# Side-chain replacements in a nanobody against a Pasteurellaceae HTH domain-containing protein

The starting design was a 125-residue nanobody that sat against the helices of an HTH domain-containing protein from Pasteurellaceae, mainly through CDR3.

Target sequence: MDNLKPNAEIYHNPSREYISRLLTELQQHMSTSQIAKRLGVNRSTIYNYLREETDQRFTPCPYAVQFTLEVLLKSLKD

Starting nanobody: QVQLVESGGGSVQAGGSLRLSCAASGTISRINIVGWFRQAPGKEREGVAALSVSGGRTYYADSVKGRFTVSLDNAKNTVYLQMNSLKPEDTALYYCAADYIPLFTGDDPEAYKYWGQGTQVTVSA

Computed backbone of the complex, before any changes:
Amino acid sequence: MDNLKPNAEIYHNPSREYISRLLTELQQHMSTSQIAKRLGVNRSTIYNYLREETDQRFTPCPYAVQFTLEVLLKSLKD
Amino acid sequence: QVQLVESGGGSVQAGGSLRLSCAASGTISRINIVGWFRQAPGKEREGVAALSVSGGRTYYADSVKGRFTVSLDNAKNTVYLQMNSLKPEDTALYYCAADYIPLFTGDDPEAYKYWGQGTQVTVSA
């Protein structure tokens, strides 16, 4: 049983490398469209978290979204 | 900057085969995903096949599973689409696409930044 408690000041990591790892792991279990629905965002918003930081469309992943991805991953493991 | 050039399109009778090629040039070392899309007149562009450059994942549209195979030749920086058992419904303009996004984006054209000009495939009954 994990004791993870949300705290953006400590745990926020919007790096493309970290966020892409969470998303890639989720893709083993659900489509990107399904992930977007669970997050309450458009698919394009997910892509914008991962674009190169010089791209106009780039948006660093908010901690609330990061946390939801982390929770989704936990909920998919038996 | 990536340039993609498709080739290998043409006309074929139903049941036949074609192999499409997509030659990539430019800043290609950072490409993570390559895909094939197609668009028939009056229809939306649809994803046909995709692969991760690392080779760990592939995607195929249900309509082409078992008939089409996507592959990569790293030495030639070329992606192939082998199309077997072709049907008139496969008639379309076929596009190669690529992107740097570090996520497998499969059939979603919105995720791909770089596109080729397209090559026509026509399958007659």

Numbering ran sequentially along each chain, not by an antibody scheme. Binder Ile101, Pro102 and Leu103 gathered around target Leu50, while binder Thr105, Asp108 and Ala111 lay against target Tyr47. Salt bridges joined binder Arg30 to target Glu52 and binder Asp108 to target Arg43. All structures and binding changes described here were computed, not measured.

## Step 1: R30L/L103F

Binder Arg30 paired with target Glu52, and binder Leu103 touched target Leu23, Gln27 and Leu50. The replacements were predicted to be tolerated, without gain, so the start remained the running best. Phe103 also reached target Thr32 and Tyr47, but Leu30 gave up the salt bridge, and these effects may have cancelled.

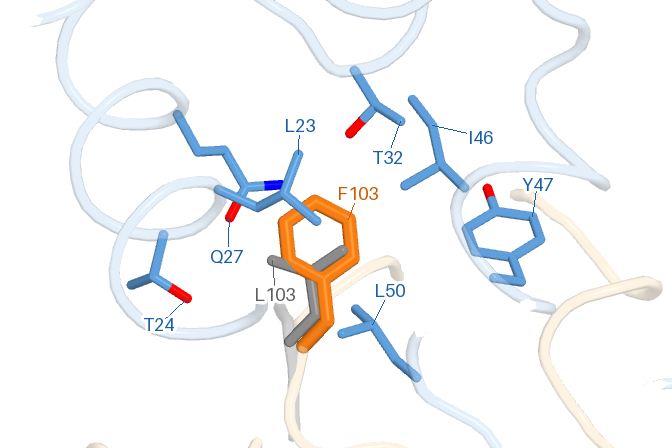
L103F near target Leu23, Gln27, Tyr47 and Leu50, with the old side chain gray, the new one orange and target residues blue. In every panel, a dashed line is a polar contact in that particular model; the text counts only contacts that most of the models share.

## Step 2: Y100E/P102I

Binder Tyr100 rested on target Glu52, and binder Pro102 on target Arg16, Ser20 and Leu50. The modelled interaction got stronger, and both replacements were carried forward. The packing partners were unchanged, but the Ile102 backbone now hydrogen-bonded to target Ser20 and the Leu50 backbone. Removing proline frees a backbone NH, which plausibly helped, although neither edit was tested alone.

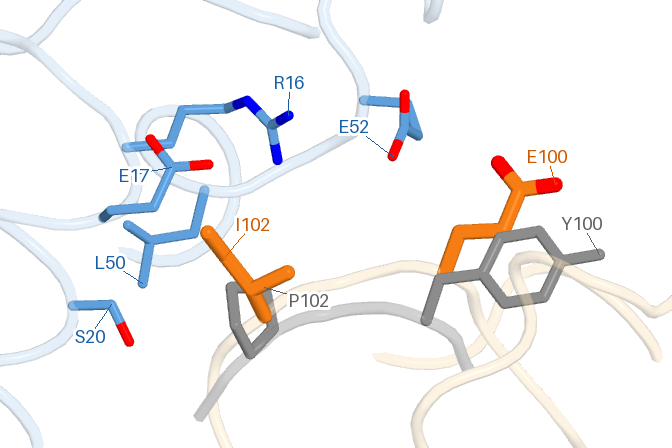
Y100E/P102I beside target Arg16, Ser20, Leu50 and Glu52.

## Step 3: F104Y/A111D

The backbone of binder Phe104 hydrogen-bonded to target Gln27, and binder Ala111 touched target Tyr47. The pair was predicted to be severely damaging and was dropped. No reliable binding arrangement emerged, so any cost of the added hydroxyl, or of a charge against the target's ring, remained conjecture.

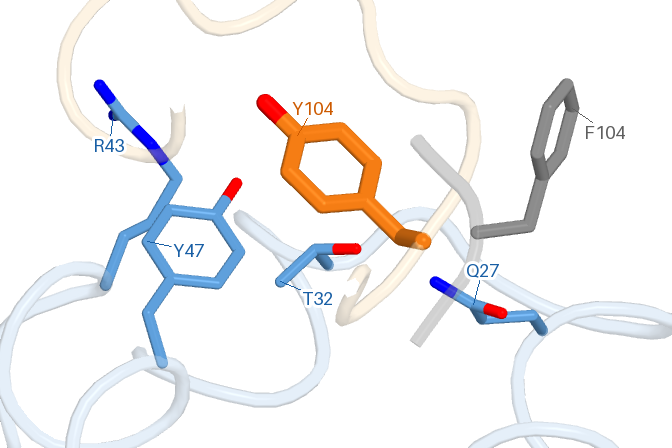
F104Y laid onto the earlier pose, near target Gln27, Thr32, Arg43 and Tyr47.

## Step 4: D108E/K113Y

Binder Asp108 formed a salt bridge with target Arg43 and a hydrogen bond with Tyr47, while binder Lys113 paired with target Asp55. The modelled interface deteriorated sharply, leaving the running best unchanged. The variant could not be placed with confidence. Tyrosine lacks lysine's charge, and the longer glutamate may have fitted poorly.

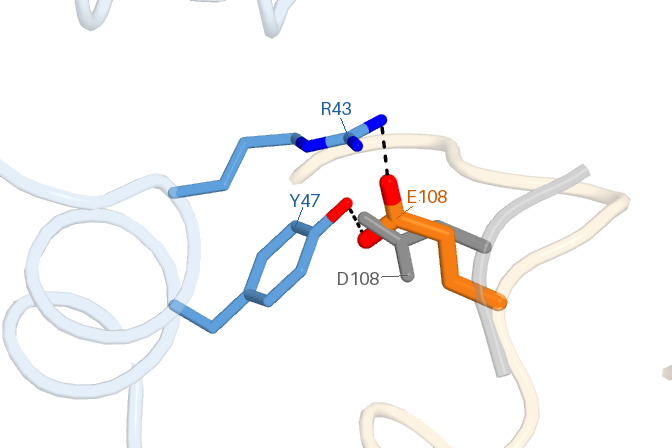
D108E beside target Arg43 and Tyr47.

## Step 5: D108Q/A111M

Binder Asp108 and Ala111 both leaned on target Tyr47, with the aspartate also engaging target Arg43. Replacing them made the modelled interaction much weaker, and neither change was kept. The pose was uncertain, but lost charge pairing or crowding by methionine could have been responsible.

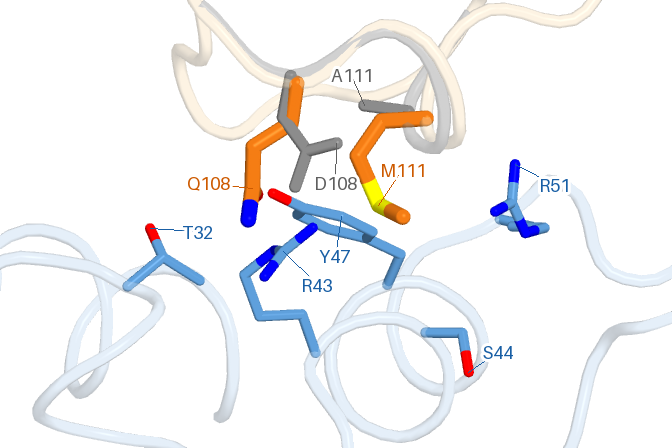
D108Q/A111M superimposed on the earlier pose, near target Arg43, Tyr47 and Arg51.

## Step 6: E100I/F104Y

Binder Glu100 lay against target Glu52, and binder Phe104 held target Gln27 through its backbone. This combination was predicted to be highly damaging and was discarded. Again no dependable pose was found. Sharing F104Y with step 3 cast suspicion on the tyrosine without isolating it.

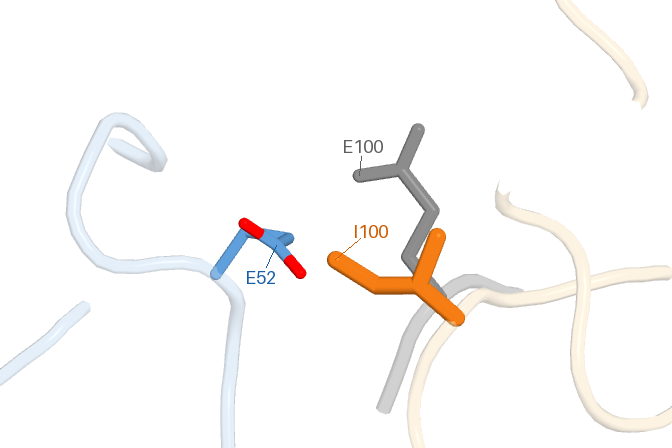
E100I laid onto the earlier pose, beside target Glu52.

## Step 7: R30K/I102L

Binder Arg30 formed a salt bridge with target Glu52, and binder Ile102 contacted target Arg16, Ser20 and Leu50. The modelled interface improved greatly, making this the running best. Lys30 kept the bridge and added packing against the same glutamate, while Leu102 retained the backbone hydrogen bonds but packed only against target Arg16.

Elsewhere, binder Glu100 gained a backbone hydrogen bond to target Arg16 and binder Glu110 reached target Ser44, though binder Leu103 left target Leu23. Together, these conservative replacements may have let the loops settle more favorably.

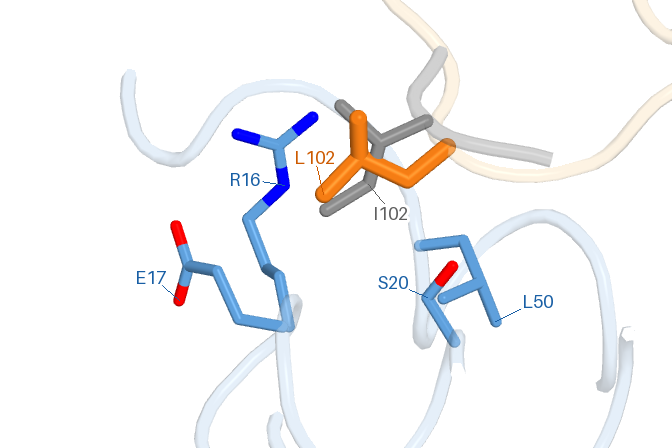
I102L among target Arg16, Glu17, Ser20 and Leu50.

## Step 8: V34M/T105D

Binder Val34 had no lasting target contact, and binder Thr105 only grazed target Tyr47. Predicted binding was essentially unchanged, and the running best stood. Met34 made no stable contact either, but Asp105 hydrogen-bonded to target Gln27, Thr32 and Tyr47 and paired with Arg43. Binder Glu110 lost its backbone hydrogen bond to target Arg51, possibly offsetting those gains.

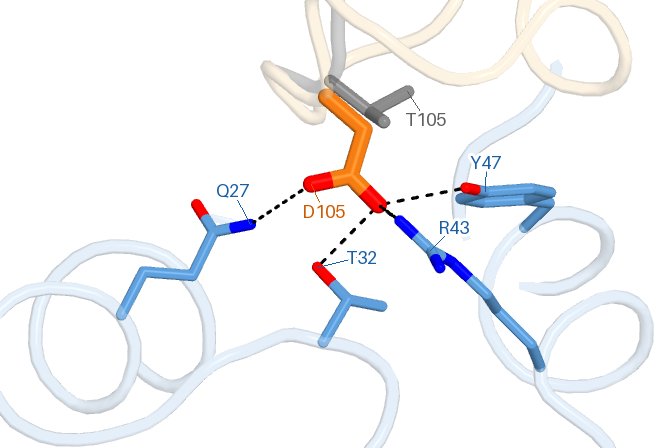
T105D among target Gln27, Thr32, Arg43 and Tyr47.

## Step 9: T105D/A111K

Binder Thr105 brushed target Tyr47, and binder Ala111 rested against it. The modelled interaction became far weaker, and the pair was rejected. Asp105 again paired with target Arg43, and Lys111 stayed on the tyrosine. However, binder Lys30 and Glu100 lost packing against target Glu52, as did binder Leu102 against target Arg16. Comparison with step 8 suggested that the long, positive Lys111 shifted the binder.

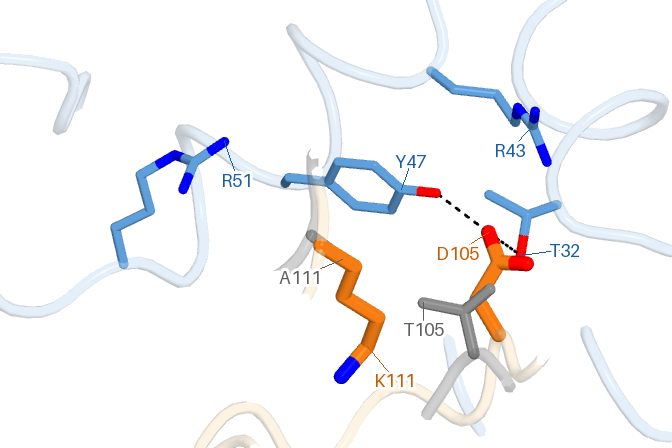
T105D/A111K near target Thr32, Arg43, Tyr47 and Arg51.

## Step 10: A111K/K113D

Binder Ala111 contacted target Tyr47, and binder Lys113 formed a salt bridge with target Asp55. A large deterioration of the modelled interface ruled the variant out. Its position could not be established, but bulk at binder position 111 and an acid facing target Asp55 were plausible liabilities.

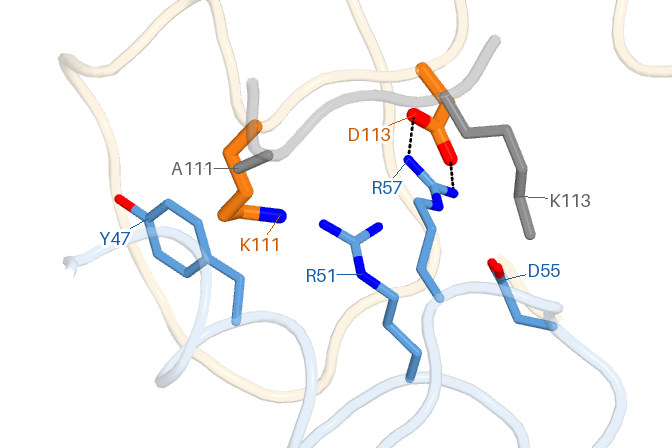
A111K/K113D near target Tyr47, Arg51, Asp55 and Arg57.

## Step 11: E100S/L102F

Binder Glu100 touched the like-charged target Glu52 and made a backbone hydrogen bond to Arg16, while binder Leu102 engaged target Arg16, Ser20 and Leu50. The modelled interaction got weaker, so neither edit was retained. Phe102 preserved leucine's contacts, but Ser100 lost the hydrogen bond and most packing, and binder Lys113 lost its bridge to target Asp55. These losses probably outweighed any relief of repulsion.

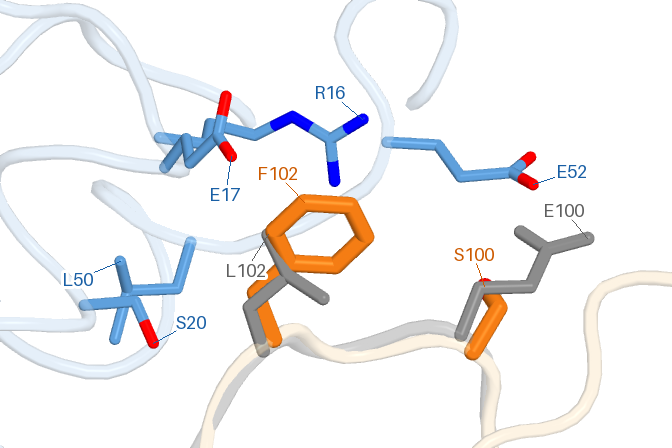
E100S/L102F beside target Arg16, Ser20, Leu50 and Glu52.

## Step 12: T105D/A111K/K113D

Binder Thr105 and Ala111 bordered target Tyr47, and binder Lys113 paired with target Asp55. The set was predicted to be strongly damaging and was not adopted. Asp105 formed a salt bridge with target Arg43, and binder Asp113 with target Arg51 and Arg57, albeit close to Asp55. Lys111 still touched the tyrosine, but binder Leu102 lost its backbone bond to target Leu50. The new charge pairs apparently could not compensate for a disturbed loop.

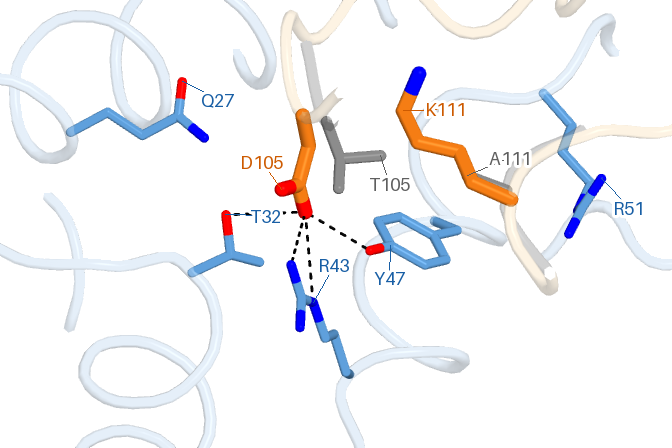
T105D/A111K near target Gln27, Arg43, Tyr47 and Arg51.

## Step 13: L102Y/K113W

Binder Leu102 touched target Arg16 and made backbone bonds to Ser20 and Leu50, while binder Lys113 engaged target Asp55. The modelled interface deteriorated markedly, and the running best held. Tyr102 lost the bond to target Ser20, and Trp113 traded the salt bridge for packing against target Arg57. Despite new contacts with target Arg51, hydrogen bonds from binder Arg57 and Glu100 also disappeared, suggesting that the larger rings displaced the binder.

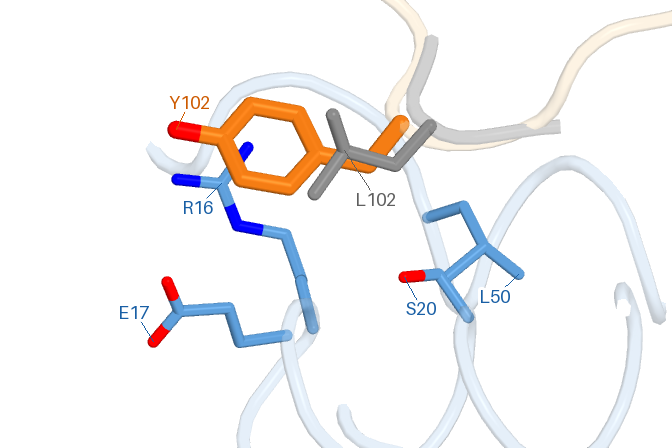
L102Y among target Arg16, Glu17, Ser20 and Leu50.

## Step 14: D108N/E110D

Binder Asp108 engaged target Arg43 and Tyr47, and binder Glu110 contacted target Ser44, Tyr47 and Arg51. The modelled interaction got much weaker, and both edits were dropped. Asn108 kept the hydrogen bond to target Tyr47 but lost the salt bridge, while Asp110 gained a bridge to target Arg51 and left Ser44. The result fitted a need for aspartate at binder position 108, though that position never changed alone.

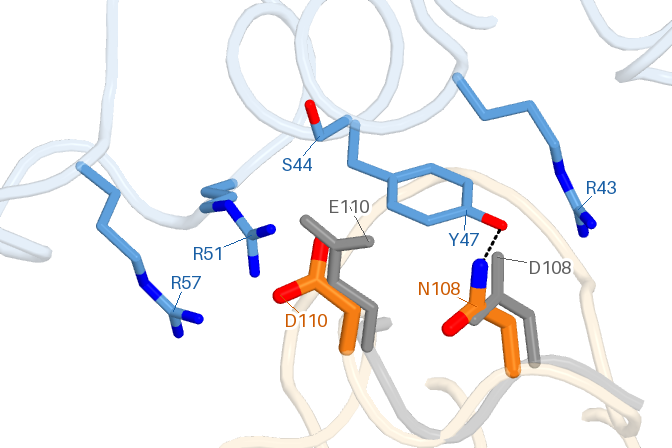
D108N/E110D near target Arg43, Ser44, Tyr47 and Arg51.

## Step 15: K30R/L102A/F104Y

Binder Lys30 paired with target Glu52, binder Leu102 packed against target Arg16, and binder Phe104 bonded to target Gln27. These replacements were predicted to be very damaging and were set aside. No trustworthy pose resulted. Alanine may have offered too little packing, and F104Y again accompanied a large predicted loss.

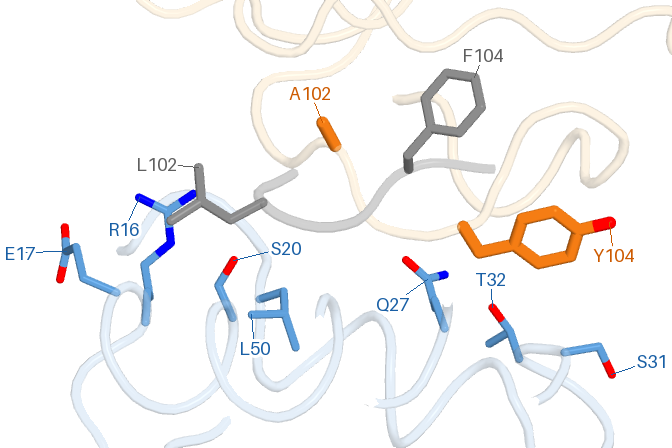
L102A/F104Y overlaid on the earlier pose, near target Arg16, Ser20, Gln27 and Leu50.

## Step 16: I28T/S52E/T105D

Binder Ile28 and Ser52 had no persistent target contacts, and binder Thr105 scarcely reached target Tyr47. The combination was predicted to be advantageous and became the running best. Asp105 hydrogen-bonded to target Thr32 and Tyr47, and both it and binder Asp107 paired with target Arg43. Binder Leu103 regained target Leu23 and left Gln27.

This polar network may have helped, but T105D had brought no net gain in step 8. Binder Thr28 and Glu52 made no stable target contacts, so their contribution remained unexplained.

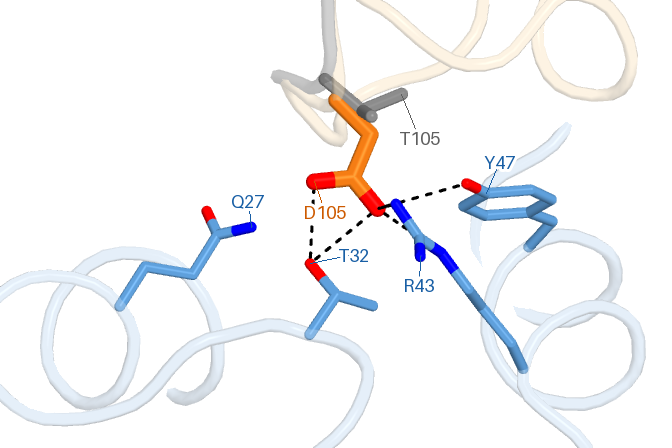
T105D beside target Gln27, Thr32, Arg43 and Tyr47.

## I28T/R30K/S52E/Y100E/P102L/T105D combined

The best design overall came from steps 2, 7 and 16. Its interface was confidently predicted, and its modelled interaction was far stronger than that of the start.

Final nanobody: QVQLVESGGGSVQAGGSLRLSCAASGTTSKINIVGWFRQAPGKEREGVAALEVSGGRTYYADSVKGRFTVSLDNAKNTVYLQMNSLKPEDTALYYCAADEILLFDGDDPEAYKYWGQGTQVTVSA

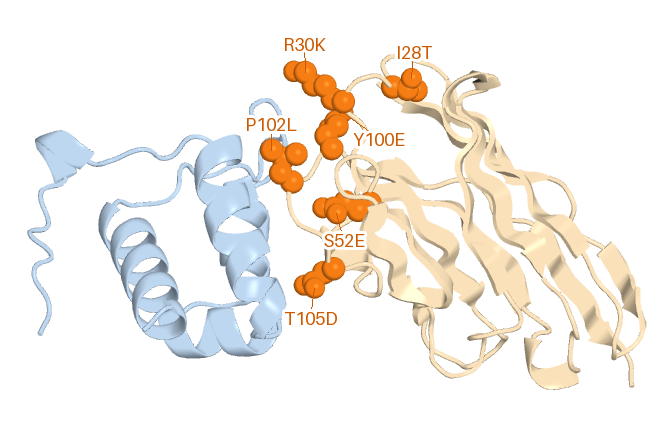
The final complex, with the target pale blue, the binder pale orange and side chains that differ from the start as orange spheres.

The predictions favored a CDR3 with aliphatic residues at 101 to 103 around target Leu50, including a leucine at 102 whose backbone bonded to target Ser20 and Leu50. They also favored binder aspartates at 105, 107 and 108 facing target Arg43, with binder Glu110 and a small Ala111 against target Tyr47. Binder Lys30 and Lys113 complemented target Glu52 and Asp55, while binder Glu100 and Phe104 supplied backbone bonds to target Arg16 and Gln27, respectively.

The predictions disfavored binders with tyrosine at 104, aromatic residues or alanine at 102, larger or charged residues at 111, or replacements of Asp108 or Lys113. Because edits always came in groups, these preferences for individual positions remained inferences.